User: The target is small ribosomal subunit protein uS11 from Candidatus Hepatoplasma crinochetorum.

Its sequence: MAQAKKVTKRKKVKKNIPSAIANIHSTFNNTIITITDAKGDTICWSSAGAIGFKGAKKSTPYAAQLVAQAVTKSAIDNGVKTISIRIKGVGPGKDSALRQFQASNIEVSDIKNVTPIPHNGVKKPKKFRRR

The starting 78-residue minibinder: SEELGEAIEEEAPRIAREIVEEEGGRRLTYASYRRGYSRISDYVFELVEEAGPEAADELENLLEVAEFFVELRLEALQ

This is the structural model for those sequences.
Amino acid sequence: MAQAKKVTKRKKVKKNIPSAIANIHSTFNNTIITITDAKGDTICWSSAGAIGFKGAKKSTPYAAQLVAQAVTKSAIDNGVKTISIRIKGVGPGKDSALRQFQASNIEVSDIKNVTPIPHNGVKKPKKFRRR
Amino acid sequence: SEELGEAIEEEAPRIAREIVEEEGGRRLTYASYRRGYSRISDYVFELVEEAGPEAADELENLLEVAEFFVELRLEALQ
């Protein structure tokens, strides 16, 4: 019984919400991944833009792999053991993100494609375009 | 920036609750989601404007992420 020497109360205070939802927003413009609990509260997130990719590179398989890697690390740090994956979109990063999750030290319990609810999109107000 | 993302993270649930309350117990519609997206987008514009010119380059990315946060929160509340 070697576990006793490393048990700390702080891990238990995290409450260990062992099951989370990984929501993948995968489009031809970007890859965004948000890990939430069942109530929809965000545990962690990342995106190709947040990692530093720009333009067309934000939708590449490589960018998606790195986004998935970053959120997996953060999820594990927050006590997540198992994720259910929900895929919104059919962008080029979809398969790379899935493969990265499945290759990680996190259990994938199921994978579903879900229909996204269309966003308004990125539109700057006219007042924001100053010369 | 991490600070701007955290602010959006905190605001999205408030906006989502407002939208649900405005629907008065009825099922959310596409129009309900659009109202939520517009409100979080207005919030993001204010954040970026207050943060200064260096934050302007983040605007597009923050808008995309903010809409996703609101979408996910609304789904969880219905």
């Amino acid at each position: 019984m070697a576990q006793a020497k490393k048990v700390t109360k702080r891990k238990k205070v995290k409450k260990n919400i062992p099951s989370a939802i990984a929501n993948i927003h995968s489009t031809f413009n970007n890859t965004i991944i948000t890990i939430t609990d069942a109530k929809g509260d965000t545990i962690c997130w990342s995106s190709a833009g947040a990692i530093g990719f720009k333009g067309a590179k934000k939708s590449t398989p490589y960018a998606a792999q790195l986004v998935a890697q970053a959120v997996t690390k953060s999820a594990i740090d927050n006590g997540v053991k198992t994720i259910s994956i929900r895929i919104k979109g059919v962008g080029p990063g979809k398969d790379s993100a899935l493969r990265q999750f499945q290759a990680s030290n996190i259990e994938v319990s199921d994978i579903k494609n879900v229909t996204p609810i269309p966003h308004n999109g990125v539109k700057k107000p006219k007042k924001f375009r100053r010369r | 920036s991490e600070e701007l993302g955290e602010a959006i993270e905190e605001e999205a649930p408030r906006i989502a609750r407002e939208i649900v309350e405005e629907e008065g117990g009825r099922r959310l519609t596409y129009a309900s989601y659009r109202r939520g997206y517009s409100r979080i987008s207005d919030y993001v514009f204010e954040l970026v404007e207050e943060a200064g010119p260096e934050a302007a380059d983040e605007l597009e990315n923050l808008l995309e992420v903010a809409e996703f946060f609101v979408e996910l929160r609304l789904e969880a509340l219905q």

What is the site like?

Expert: It spans a sheet bearing target residues I32, T34, W45 and K88, neighboring loops, and the stretch from P116 to F128. Every structure and outcome here comes from computation, not measurement. Below, positions belong to the binder, and residues named like W45 belong to the target unless marked otherwise.

User: What about E to D at position 9, F to M at 45 and E to Q at 64?

Expert: Originally, position 9 hydrogen-bonds to W45, 45 rests against K124, P125 and F128, and 64 engages N30 and K58. The variant is predicted to bind far more weakly. No reliable pose emerges to explain why.

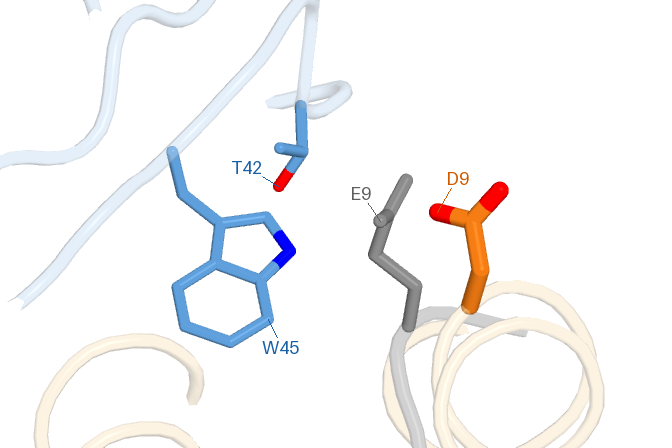
E to D at position 9, overlaid on the earlier pose near T42 and W45, with the old side chain gray, the new orange and target residues blue. Dashes in these pictures mark polar contacts in a single prediction; the text counts only contacts that most of the models share.

User: And E to P at position 9, R to E at 34 and E to R at 60?

Expert: These positions touch W45, N120 and V122, respectively. The modelled interface deteriorates sharply, leaving the placement uncertain. Proline may disturb the binder's first helix, though either charge reversal could contribute.

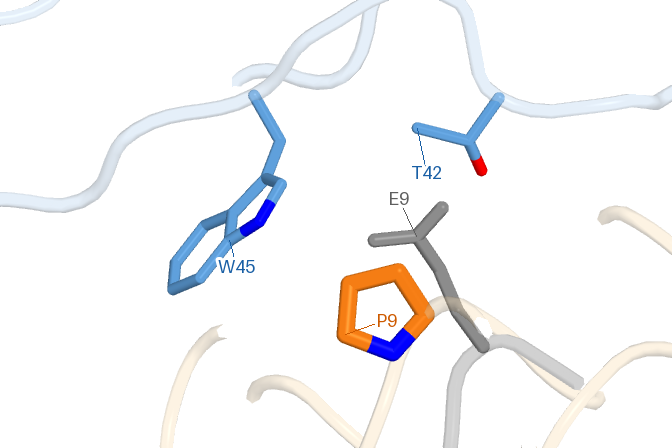
E to P at position 9, beside T42 and W45.

User: E to D at position 9 with V to I at 65?

Expert: Both original residues contact W45, and the valine also meets I32. The pair is predicted to weaken binding greatly. There is no dependable pose, but the fit around W45 may be exacting.

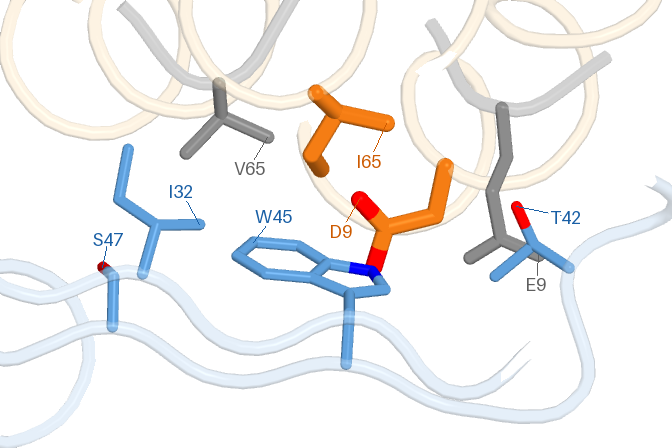
Both substitutions overlaid on the earlier pose, near I32 and W45.

User: F to L at position 45, E to V at 60 and F to Y at 69?

Expert: Position 45 lies against K124, P125 and F128, 60 against V122, and 69 against T34 and W45. This set is predicted to destabilize the complex severely, with no trustworthy structure to reveal a cause.

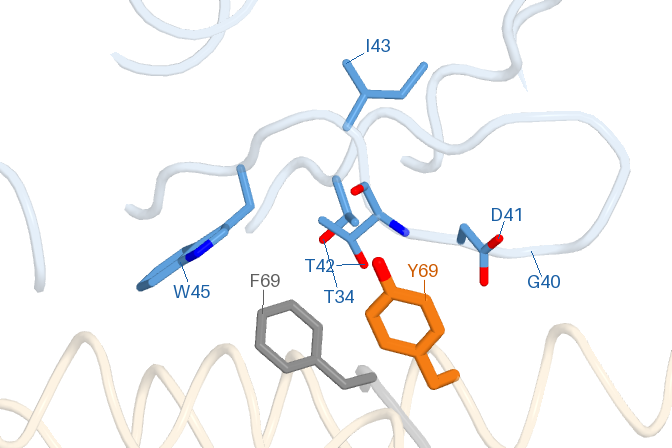
F to Y at position 69, overlaid on the earlier pose near T34 and W45.

User: How about Y to H at position 30, E to I at 64 and E to D at 67?

Expert: The tyrosine covers I117 and P118, while 64 hydrogen-bonds to N30 and 67 to the N120 and G121 backbone. Predicted binding is much weaker, and the pose unresolved. Disrupted hydrogen bonds may contribute.

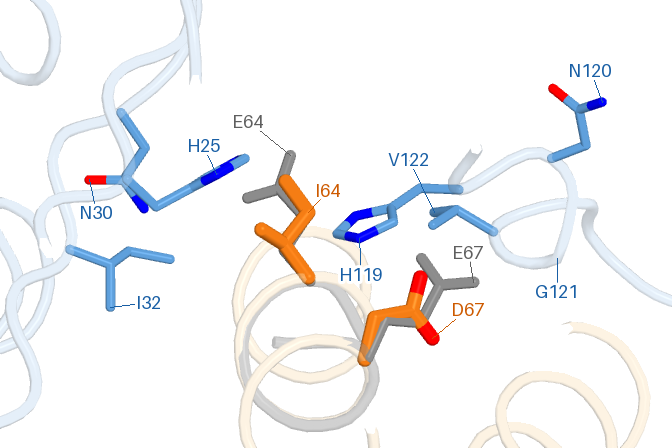
E to I at position 64 and E to D at 67, near N30 and N120.

User: Y to H at position 33 and V to M at 65?

Expert: The tyrosine touches I117; the valine, I32 and W45. These substitutions are predicted to impair binding. Both keep their partners, but the binder shifts and position 9 loses W45, perhaps because methionine needs more room.

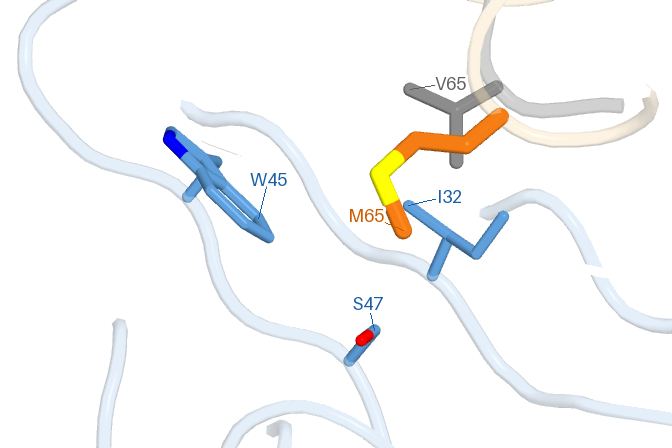
V to M at position 65, beside I32 and W45.

User: V to I at position 65 with E to M at 75?

Expert: The valine sits on I32 and W45, and the glutamate forms a salt bridge with K88. The modelled interface deteriorates greatly, with no settled pose. Crowding or the missing charge could be responsible.

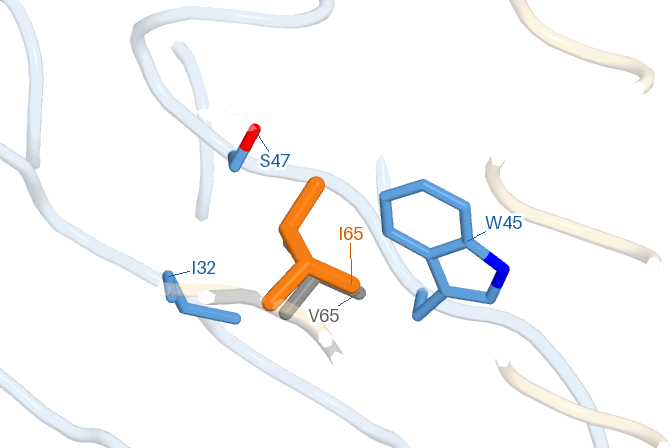
V to I at position 65, beside I32 and W45.

User: E to A at position 9 and Y to K at 30?

Expert: The glutamate contacts T42 and W45; the tyrosine, I117 and P118. Predicted binding is essentially unchanged, so the starting design remains the current lead. Alanine keeps T42 and lysine finds no lasting partner, suggesting the W45 hydrogen bond is dispensable, though new contacts elsewhere may compensate.

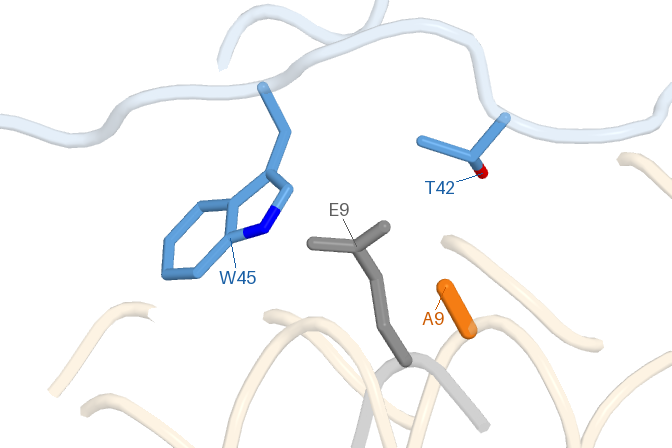
E to A at position 9, beside T42 and W45.

User: E to M at position 60, L to T at 63 and E to H at 71?

Expert: The first two touch V122, while 71 pairs with K88 and hydrogen-bonds to H119 and the I117 backbone. The variant is predicted to bind more weakly. In a shifted pose, methionine disengages, threonine meets K124, and histidine rests on I117 and P118. Losing the polar network at 71 is a plausible cause.

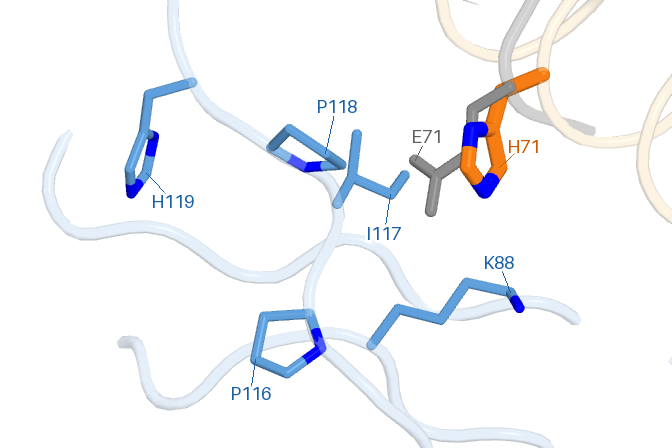
E to H at position 71, near K88, I117 and H119.

User: Y to W at position 33, Y to N at 37 and E to Q at 75?

Expert: The tyrosines line the loop from I117 to N120, and the glutamate pairs with K88. Together the changes are predicted to impair binding severely. No credible pose results; the fit against the loop may suffer.

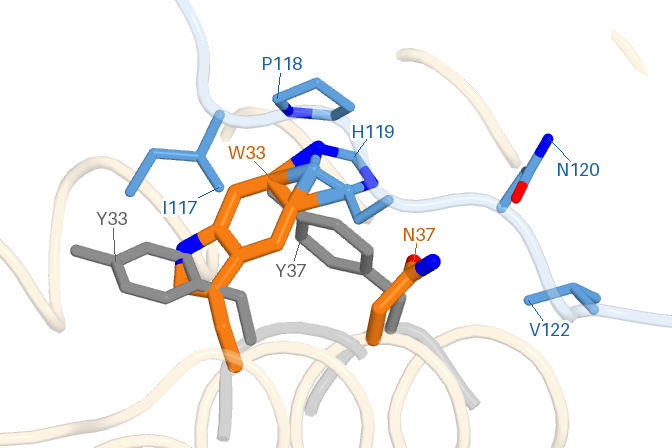
Y to W at position 33 and Y to N at 37, near I117 and N120.

User: V to I at position 65, E to N at 67 and L to K at 72?

Expert: Position 65 contacts I32 and W45, 67 the loop around N120, and 72 N23 and T34. Much weaker binding is predicted, without a clear pose. Every variant with isoleucine at 65 fares badly, although none isolates it.

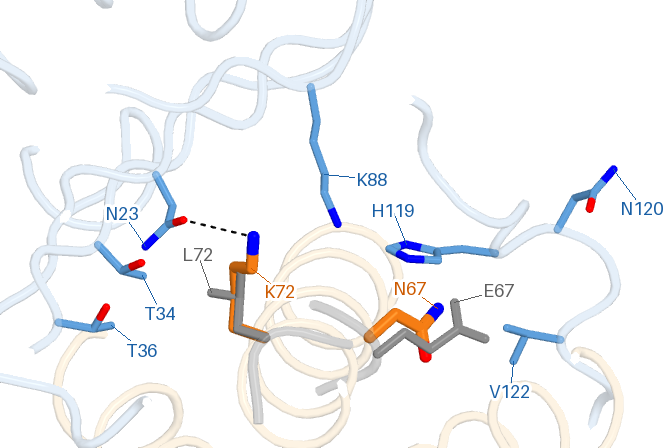
L to K at position 72 and E to N at 67, near T34 and N120.

User: F to G at position 45, E to D at 60 and F to M at 69?

Expert: Position 45 leans on K124, P125 and F128, 60 on V122, and 69 on T34 and W45. This variant is predicted to bind more tightly and becomes the current lead. Glycine only grazes the target, aspartate forms a salt bridge with K124, and methionine keeps W45. Binder L63 now reaches K124 and P125, so removing the ring at 45 may let that stretch settle differently, but no substitution earns sole credit.

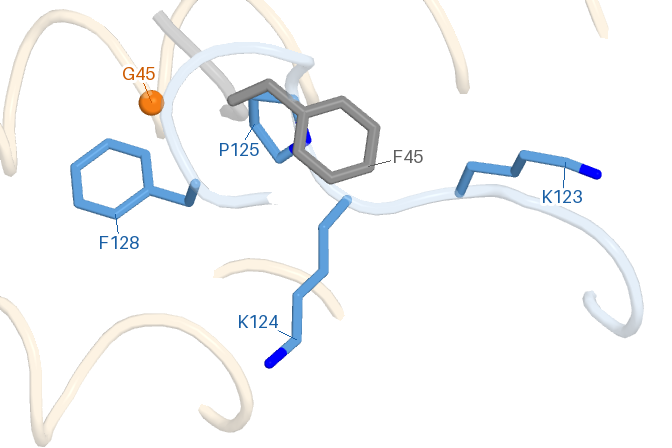
F to G at position 45, near K124, P125 and F128.

User: From that lead, R to Q at position 34 and M to G at 69?

Expert: Arginine hydrogen-bonds to the N120 and G121 backbone, and methionine touches W45. The pair is predicted to destabilize the complex greatly. Glutamine bonds to the P118 backbone instead, while glycine loses W45 and may also loosen the binder's third helix.

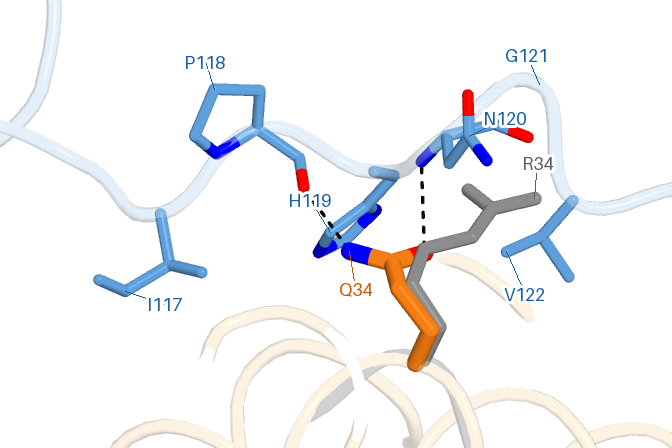
R to Q at position 34, near P118, N120 and G121.

User: E to Q at position 46 and R to Q at 73?

Expert: Position 46 has no consistent partner; the arginine contacts K39 and G40 and pairs with D41. The modelled interface improves, making this the current lead. Position 46 stays free, while glutamine at 73 hydrogen-bonds to D41 and the G40 backbone. Binder Y37 also gains a bond to the P118 backbone. A shorter amide may suit the D41 loop, though its effect is not isolated.

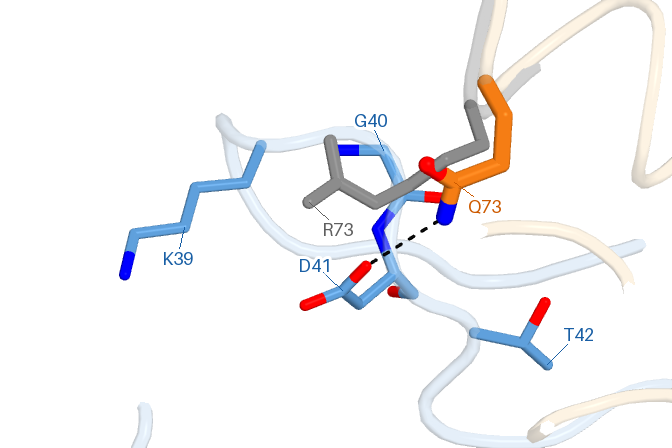
R to Q at position 73, beside K39, G40 and D41.

User: E to D at position 50 and E to R at 71?

Expert: Position 50 makes no lasting contact, whereas 71 links K88, I117 and H119. These changes are predicted to weaken binding sharply. Arginine puts a positive charge beside K88, probably replacing attraction with repulsion.

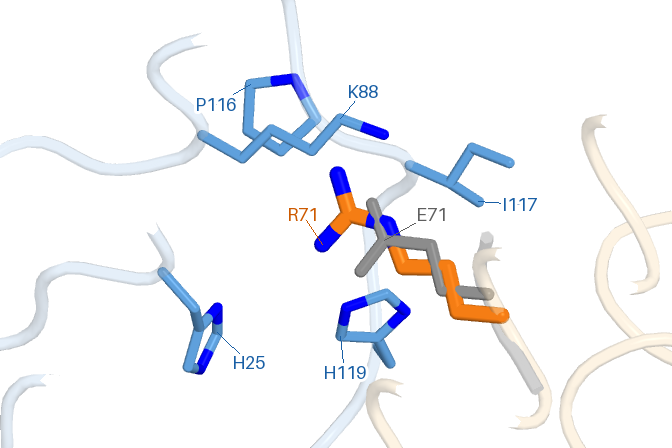
E to R at position 71, near K88 and H119.

User: E to L at position 67 and Q to R at 73?

Expert: The glutamate touches H119 and bonds to the N120 backbone; the glutamine bonds to G40 and D41. Predicted binding holds about level, and the current lead stays. Leucine keeps H119 and arginine regains the D41 salt bridge, so both seem tolerated, unless their effects cancel.

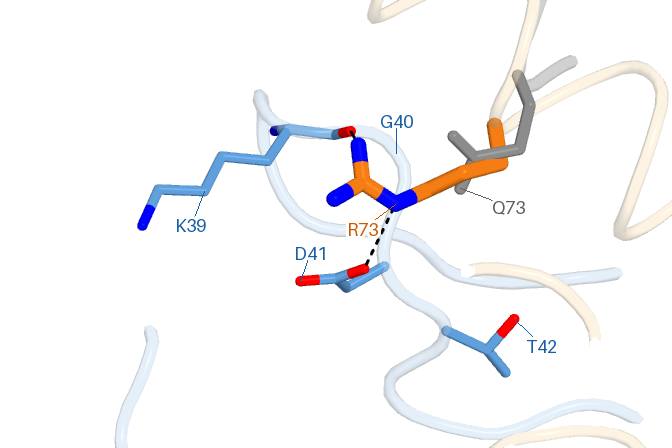
Q to R at position 73, beside K39, G40 and D41.

User: Y to N at position 30, E to I at 71 and E to Y at 75?

Expert: The tyrosine meets P118, and both glutamates pair with K88. The modelled interface deteriorates markedly. The binder shifts, 30 and 71 disengage, and the new tyrosine lies against K88. Losing both salt bridges probably matters.

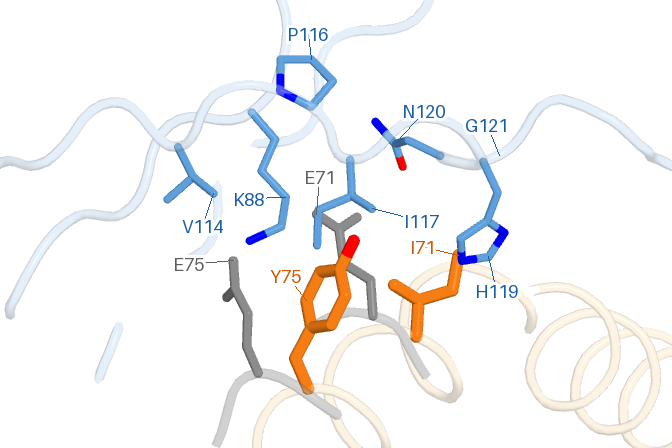
E to I at position 71 and E to Y at 75, near K88 and I117.

User: Y to F at position 33 and A to L at 76?

Expert: These touch I117 and K39, respectively. The variant is predicted to bind far more weakly. Both contacts persist, and losses at binder Y37 and N61 also occur in a neutral variant, so the contacts leave this unexplained.

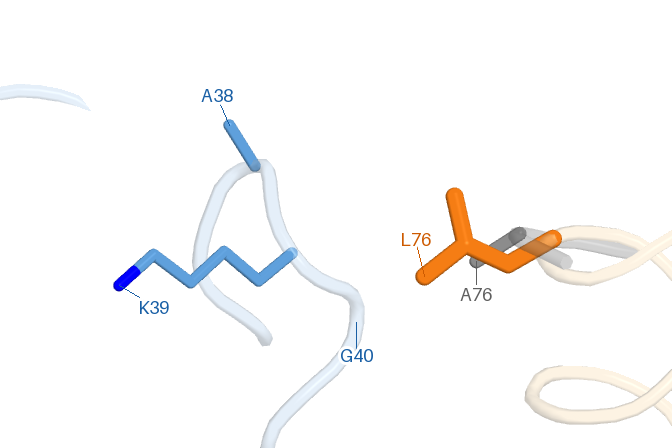
A to L at position 76, beside K39.

User: E to Q at position 49, N to M at 61 and L to M at 63?

Expert: Position 49 pairs with K127, 61 hydrogen-bonds to S47, and 63 contacts K124 and P125. Predicted binding barely changes, so the current lead stands. Glutamine lets go, while 61 reaches W45 and 63 moves to V122; new packing may offset lost polar contacts.

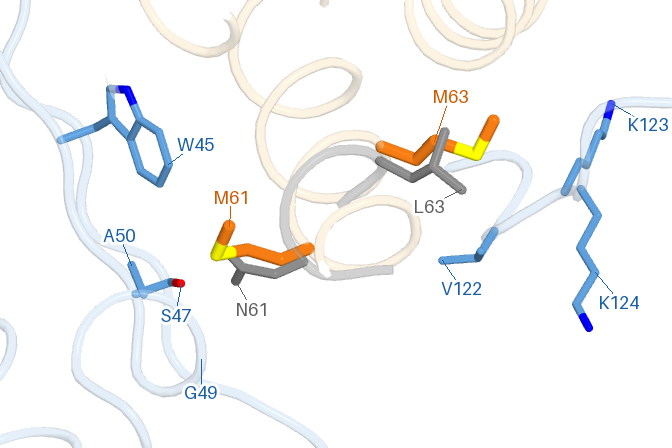
N to M at position 61 and L to M at 63, near W45 and V122.

User: Which design is best overall?

Expert: The current lead, carrying binder G45, Q46, D60, M69 and Q73, is predicted to bind far more tightly than the start, with a confidently modelled interface.

Its sequence: SEELGEAIEEEAPRIAREIVEEEGGRRLTYASYRRGYSRISDYVGQLVEEAGPEAADELDNLLEVAEFMVELQLEALQ

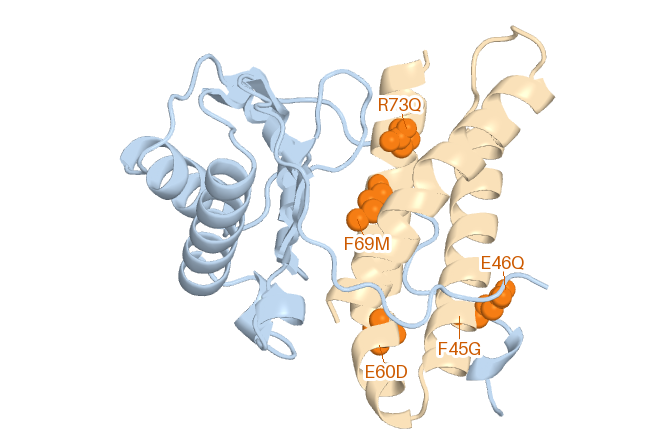
The final complex, with the target pale blue, the binder pale orange and changed side chains as orange spheres.

User: What does this target want from a binder?

Expert: The predictions favor a helix laying hydrophobic side chains across the sheet: binder V65 and M69 at W45, with binder F68 and L72 at N23 and T34, although 68 is never varied. They also favor acids facing target lysines, especially binder E71 at K88, accompanied by binder E75 there and binder D60 at K124. Binder Y33 and Y37 line the loop from I117 to N120, and either glutamine or arginine at 73 can engage D41.

They disfavor replacing the glutamate at 71, enlarging 65, or stripping the side chain from 69. Since every variant combines substitutions, each of these preferences remains an inference.